# Shaping a minibinder for a Claviceps cyanovirin-N domain

The surface this binder covers is made mostly of loops, with a little helix and strand, and it mixes aromatic and aliphatic side chains with acidic ones. It belongs to a cyanovirin-N domain-containing protein from Claviceps.

Target sequence: MRAFSLLAFLLPFVAAKEHKQCACQTWTNDQEGWVHNGNLTRIVCGLNFYDQAKWDDGSQRCIAFPHRRIDGDLWNGDCIQHGVVNGYHTFTDGYLDETTPLEKVNQAVGDCFHT

Starting minibinder, 63 residues: MTREEKEALRDALYERVKAEGEVALTPEEAELMEDDEVALWFRMRGYIVVRRDGQLYLRRIDQ

Predicted complex (target, then binder):
């Protein structure tokens, strides 16, 4: 009997939902493949996860507060909502600048890690 | 600015932004918001600093 096959299926499922660090990856029609999008990541982190996580400028990722986790499905949905659907403004001198041009991308996805 | 002065300014600013929804920051208030502890205090209450036409505002995070 192969009991470990069942445990292997459970472990990936549990791990995939709750994450310590997340970023948005984006695609535009003029790019080769998915790229890390630091500005979009910072937007999602600051607007949707402000009470759960902090933007880390060094890693260009959203990092959950101690003893907190980021829901990967919500994170992915928010990357799409801001990046593809609404568009997003960018940053001037450390603050979100609502006079910057609205950016949009063709596709967006969440990219999260457990640690 | 002393801790007591920072807390008084923070509390006055919070009452203003709750009442008005969005406020333009004075230079003194902009300096206060540069303190990461103060910025976090407002973020945990649902408020962020944004820039618009060169002016800083404190406003509620839209959901």
């Amino acid at each position: 009997m192969r009991a470990f096959s069942l445990l292997a299926f459970l472990l990936p499922f549990v791990a995939a939902k709750e994450h310590k660090q997340c970023a948005c990856q984006t695609w535009t029609n003029d790019q080769e493949g998915w790229v890390h999008n630091g500005n979009l990541t910072r937007i999602v982190c600051g607007l949707n996860f402000y009470d759960q996580a902090k933007w880390d400028d060094g890693s260009q990722r959203c990092i959950a507060f101690p003893h907190r986790r980021i829901d990967g499905d919500l994170w992915n949905g928010d990357c799409i909502q801001h990046g593809v659907v609404n568009g997003y403004h960018t940053f001037t001198d450390g603050y979100l600048d609502e006079t910057t041009p609205l950016e949009k991308v063709n596709q967006a996805v969440g990219d999260c890690f457990h640690t | 600015m002393t801790r007591e002065e920072k807390e008084a300014l923070r509390d006055a600013l919070y009452e203003r932004v709750k009442a008005e929804g969005e406020v333009a920051l004075t230079p003194e208030e902009a300096e206060l918001m540069e303190d990461d502890e103060v910025a976090l205090w407002f973020r945990m209450r649902g408020y962020i600093v944004v820039r618009r036409d060169g002016q800083l505002y404190l406003r509620r995070i839209d959901q």

At the outset, the binder's first strand runs along the target loop from T92 to T99, while its third helix lies against target Y50, D51 and F65. All structures and changes in binding here come from computation, not experiment. Each design is compared with the parent sequence, meaning the best one up to that point.

## Design 1: R51F

What happens when an aromatic ring replaces this arginine in the binder's first strand?

Prediction: R51F ranks far worse. The arginine hydrogen-bonds to the backbone of target T92 and rests against T92 and D97, while its main chain pairs with target L96 and E98. Phenylalanine cannot donate a side-chain hydrogen bond, a plausible cause, but the variant's placement is too uncertain to read new contacts.

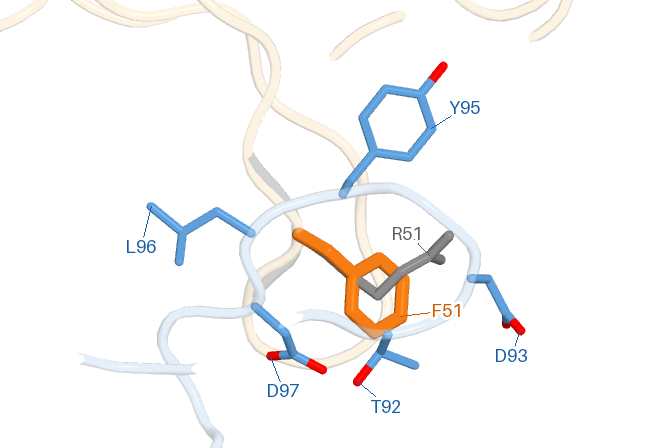
R51F laid onto the parent's pose near target T92, D93, Y95, L96 and D97, with the old side chain gray, the new one orange and target residues blue. These views use one predicted model apiece and draw its polar contacts as dashes; the discussion ignores those that don't recur across predictions.

## Design 2: I48V

Does a slightly smaller side chain elsewhere on that strand matter?

Prediction: I48V ranks about the same and is not kept. Isoleucine only grazes target L47, so little seems to be lost when valine makes no lasting contact. Binder M44 gains contact with target F65, without evident benefit.

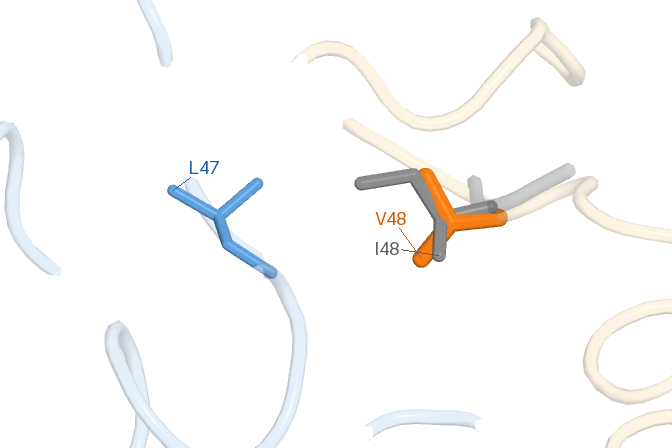
I48V beside target L47.

## Design 3: L32A

What follows from trimming a leucine in the binder's second helix to alanine?

Prediction: L32A is computed to be favorable and enters the parent sequence. Neither residue holds a contact with the target, so the interface does not explain the gain. Alanine suits helices, and an effect on the binder's own fold is possible.

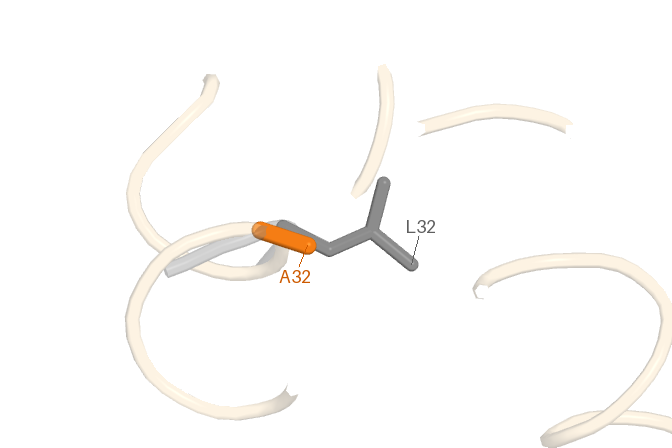
L32A, with no target residue close enough to draw.

## Design 4: T26S

How does serine compare with threonine in a binder loop?

Prediction: T26S is computed to be neutral, and the parent stays. Neither side chain engages the target. A hydrogen bond appears between binder R43 and the backbone of target A53, yet the ranking hardly moves.

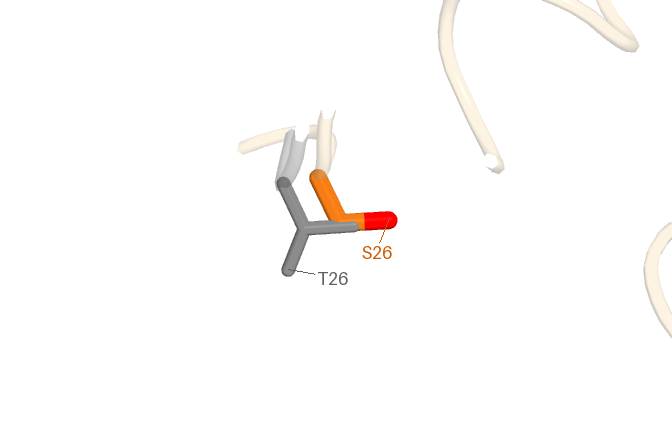
T26S, with no target residue nearby.

## Design 5: E22V

What if an acidic loop residue of the binder becomes hydrophobic?

Prediction: E22V is predicted to boost binding, making L32A+E22V the parent sequence. Position 22 has no persistent target contact before or after. Elsewhere, binder D53 gains a backbone hydrogen bond to target T99, while binder R52 loses contact with that threonine. Removing negative charge might suit this acidic site, but the contacts leave the cause open.

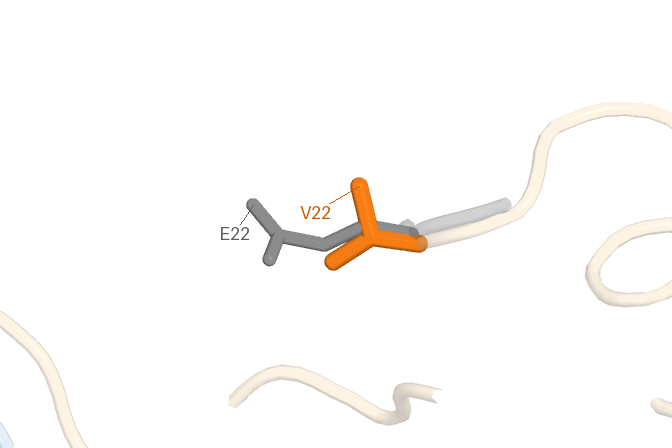
E22V, with no target residue in drawing range.

## Design 6: T26S

Does the loop serine behave differently in the new parent sequence?

Prediction: T26S leaves the modelled interface essentially unchanged and is set aside. Again neither residue settles against the target, suggesting that threonine's extra methyl group matters little.

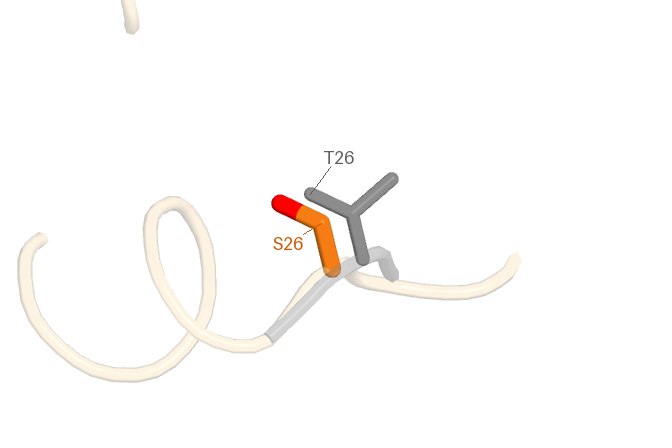
T26S, with no target residue near enough to show.

## Design 7: R51F

How does phenylalanine in the first strand fare alongside L32A+E22V?

Prediction: The R51F design is expected to be a far weaker binder. The parent's arginine lies against target T92, Y95 and D97 and hydrogen-bonds to the T92 backbone. Without it, no reliable binding arrangement emerges, so the accepted substitutions apparently cannot compensate.

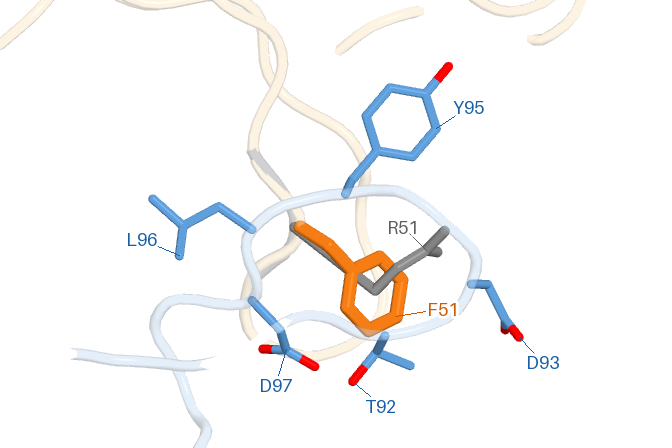
R51F superimposed on the parent's pose, with target T92, D93, Y95, L96 and D97.

## Design 8: D62P

What does proline do in the loop at the binder's C-terminus?

Prediction: D62P is computed to be unfavorable. Neither residue has a stable target contact. Binder Q63 gains a hydrogen bond to target Y50, but binder M44 leaves target F65 and binder D53 loses its backbone bond to target T99. Proline's restricted backbone may shift how the binder sits.

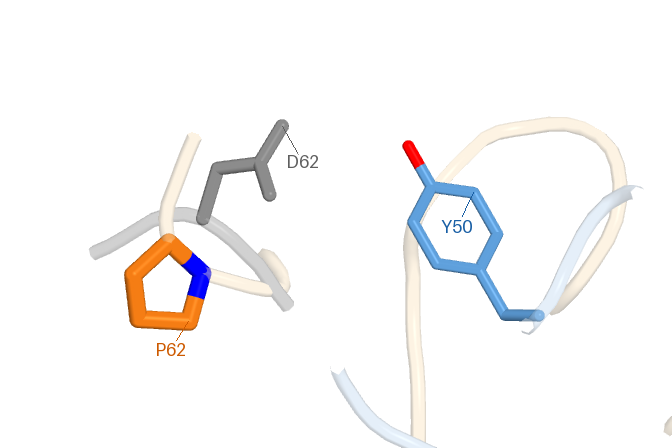
D62P near target Y50.

## Design 9: I48F

What about a larger side chain at position 48 of the first strand?

Prediction: I48F ranks level with the parent and is not carried forward. Isoleucine merely brushes target G46 and L47, whereas phenylalanine nestles against target L47 and L96. Binder R51 meanwhile loses contact with target Y95, so gain and loss may cancel.

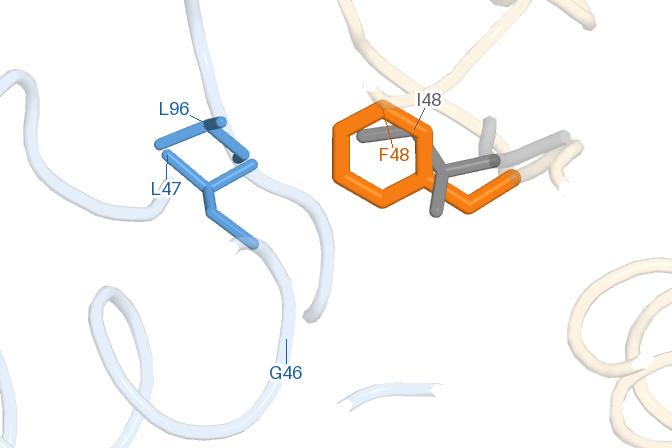
I48F with target G46, L47 and L96.

## Design 10: L56Q

How does a polar amide serve in place of leucine in the binder's second strand?

Prediction: With L56Q, the modelled interface deteriorates sharply. Both residues lie against target Y95, but binder R51 trades its hydrogen bond to the target T92 backbone for packing and a salt bridge with target D93. Binder M44 also loses target F65. Leucine may be the better partner for the tyrosine ring, helping to keep R51 aligned.

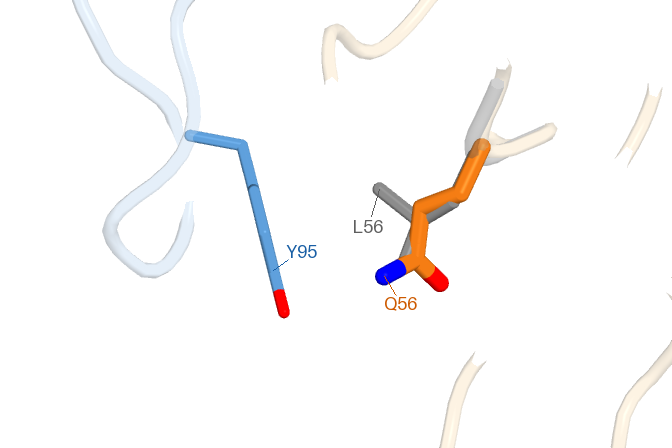
L56Q beside target Y95.

## Design 11: R51H

Can histidine, also a hydrogen-bond donor, stand in for the first strand's arginine?

Prediction: R51H is predicted to diminish binding greatly. Histidine retains the main-chain pairing with target L96 and E98 and still touches T92 and D97, but it loses the T92 backbone bond and the Y95 contact. It is probably too short to reach as arginine does. Binder M44 also parts from target F65, and binder D53 loses its bond to target T99.

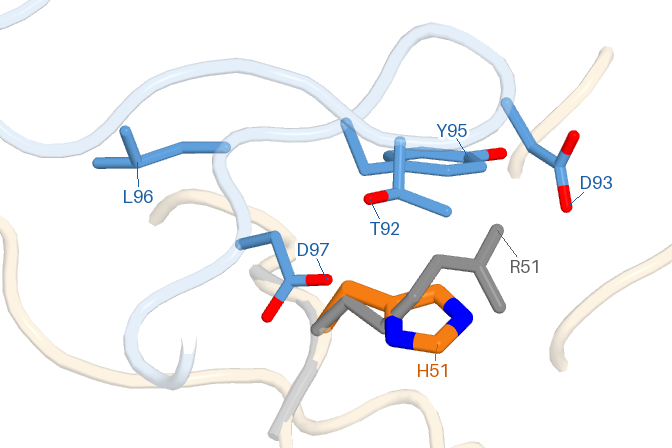
R51H among target T92, D93, Y95, L96 and D97.

## Design 12: M33W

What comes of placing tryptophan in the binder's second helix?

Prediction: M33W ranks worse. Methionine scarcely reaches target Y95, while tryptophan rests on it, and binder D36 gains a salt bridge with target K54. These added contacts do not explain the decline, though the bulky ring might strain the binder's own packing.

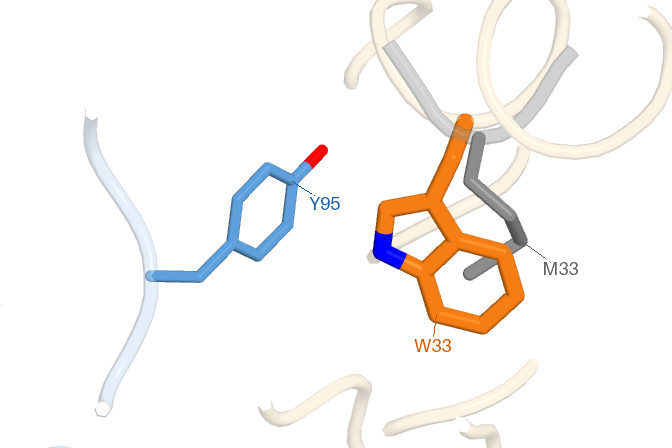
M33W beside target Y95.

## Design 13: M44F

Does the third helix prefer a flexible methionine or a rigid ring?

Prediction: M44F is expected to bind about as well as the parent, which is retained. Methionine touches target D51 and F65, and phenylalanine only F65. The salt bridge between binder D36 and target K54 appears here too, with no net advantage.

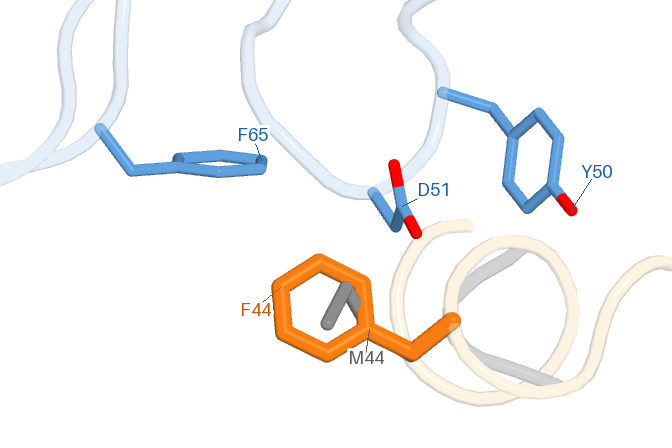
M44F with target Y50, D51 and F65.

## Design 14: R51I

Isoleucine suits strands, so how does it fare at binder position 51?

Prediction: R51I is computed to be strongly unfavorable. Main-chain pairing with target L96 and E98 survives, as does contact with Y95 and D97. Both the packing and the hydrogen bond at target T92 vanish, along with the bond from binder D53 to target T99. Strand pairing alone appears insufficient.

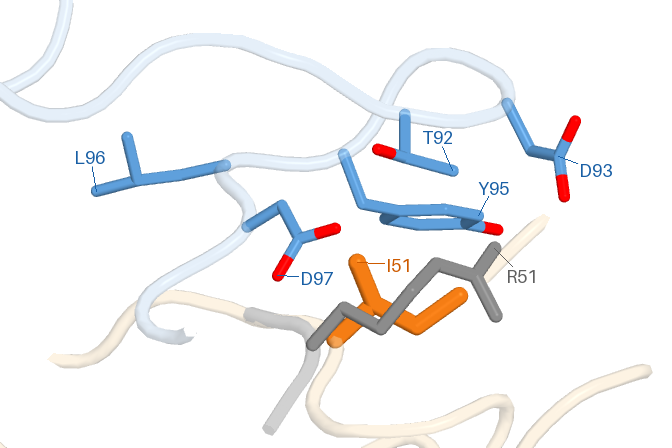
R51I among target T92, D93, Y95, L96 and D97.

## Design 15: R51Y

What if the same position carries a ring tipped with a hydroxyl?

Prediction: R51Y ranks far below the parent. The variant cannot be placed on the target with confidence, so its contacts are unknown. A hydroxyl on a rigid ring presumably cannot reproduce the way flexible, positively charged arginine meets the target T92 backbone.

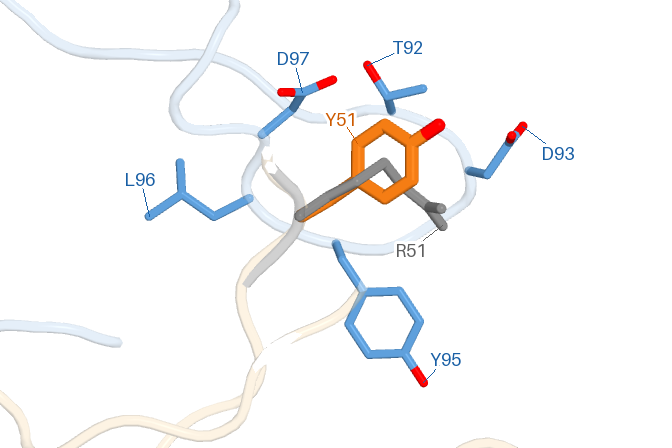
R51Y overlaid on the parent's pose, with target T92, D93, Y95, L96 and D97.

## Design 16: L56F

How does the second strand respond when position 56 stays hydrophobic but grows?

Prediction: L56F is expected to give a weaker binder. Like leucine, phenylalanine contacts target Y95. As with glutamine, however, binder R51 loses its bond to the target T92 backbone and forms a salt bridge with target D93. The milder decline suggests that hydrophobicity helps, but that leucine's shape also matters.

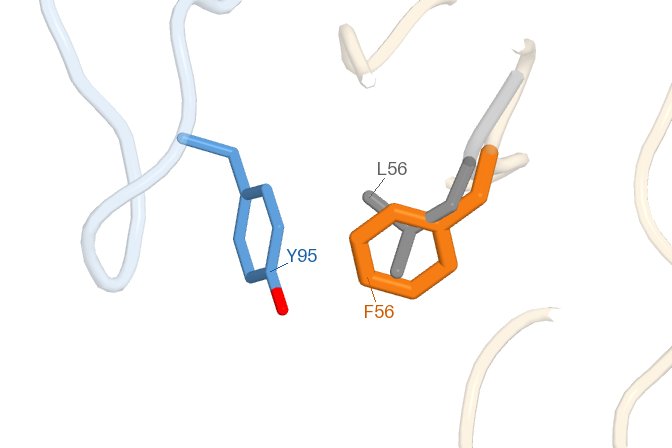
L56F beside target Y95.

## Design 17: R43Q

What happens when an arginine in the third helix becomes glutamine?

Prediction: The modelled interface improves with R43Q, which joins the parent sequence. Arginine leans on target Y50. Glutamine keeps that contact and adds hydrogen bonds to the backbone of target Y50 and A53, so the shorter amide seems well matched to this stretch of main chain. Binder R51 loses contact with target Y95, apparently a tolerable cost.

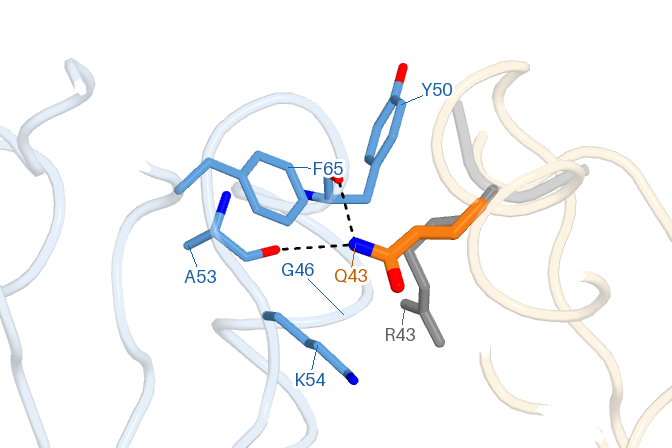
R43Q with target G46, Y50, A53, K54 and F65.

## Design 18: R51F

With L32A+E22V+R43Q as the parent, what does phenylalanine do at position 51?

Prediction: R51F is predicted to diminish binding severely. This time the complex has a defined arrangement, with packing against target T92 and D97 and main-chain pairing with L96 and E98 preserved, and binder D53 gains contact with target T99. Missing are arginine's hydrogen bonds to the backbone of target T92 and D93, which points to them as its key contribution.

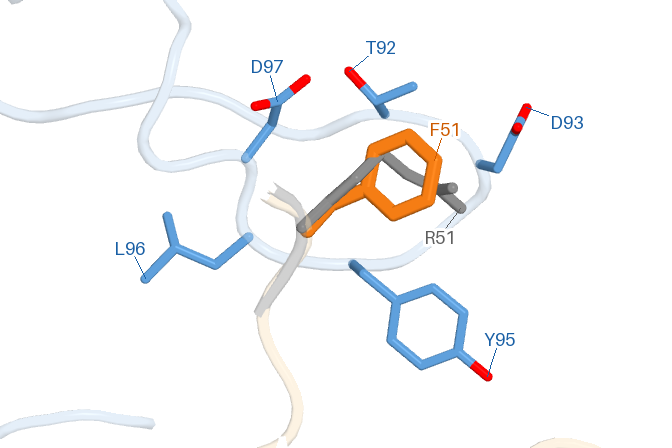
R51F among target T92, D93, Y95, L96 and D97.

## What this target wants from a binder

The best design overall is E22V+L32A+R43Q, which ranks far better than the start and has a confidently predicted interface.

Final sequence: MTREEKEALRDALYERVKAEGVVALTPEEAEAMEDDEVALWFQMRGYIVVRRDGQLYLRRIDQ

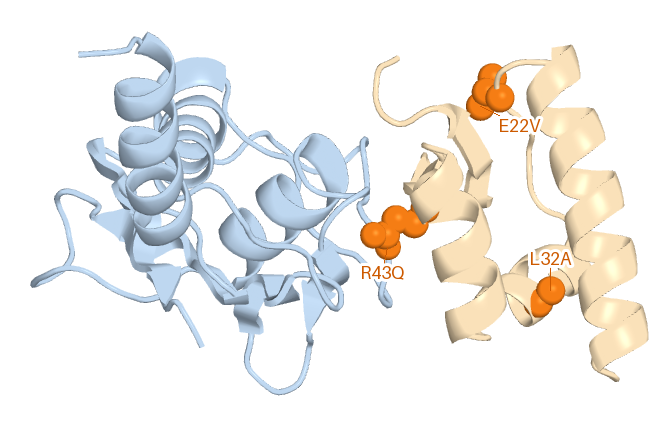
The whole final complex, with the target pale blue, the binder pale orange and the side chains of E22V+L32A+R43Q as orange spheres.

The predictions favor a binder strand that pairs with the backbone of target L96 and E98, with arginine at position 51 reaching the backbone of target T92 and D93. Around it, they favor leucine at binder position 56 against target Y95. Binder V49 and V50 add packing along this loop, and binder R52 and R59 form salt bridges with target E98, although no substitution tests these residues.

On the neighboring patch, the predictions favor glutamine at binder position 43, bonding to the backbone of target Y50 and A53. Hydrophobic side chains complete the surface: binder L40 and M44 meet target F65, with phenylalanine tolerated at 44, and binder I61 meets target L47 and Y50. Away from the interface, binder V22 and A32 are favored for reasons the contacts do not reveal.

The substitutions to avoid are phenylalanine, tyrosine, histidine or isoleucine at binder position 51, glutamine or phenylalanine at 56, tryptophan at 33 and proline at 62. Across these models, well-placed hydrogen bonds to the target's backbone appear to count for more than added aromatic bulk or new salt bridges.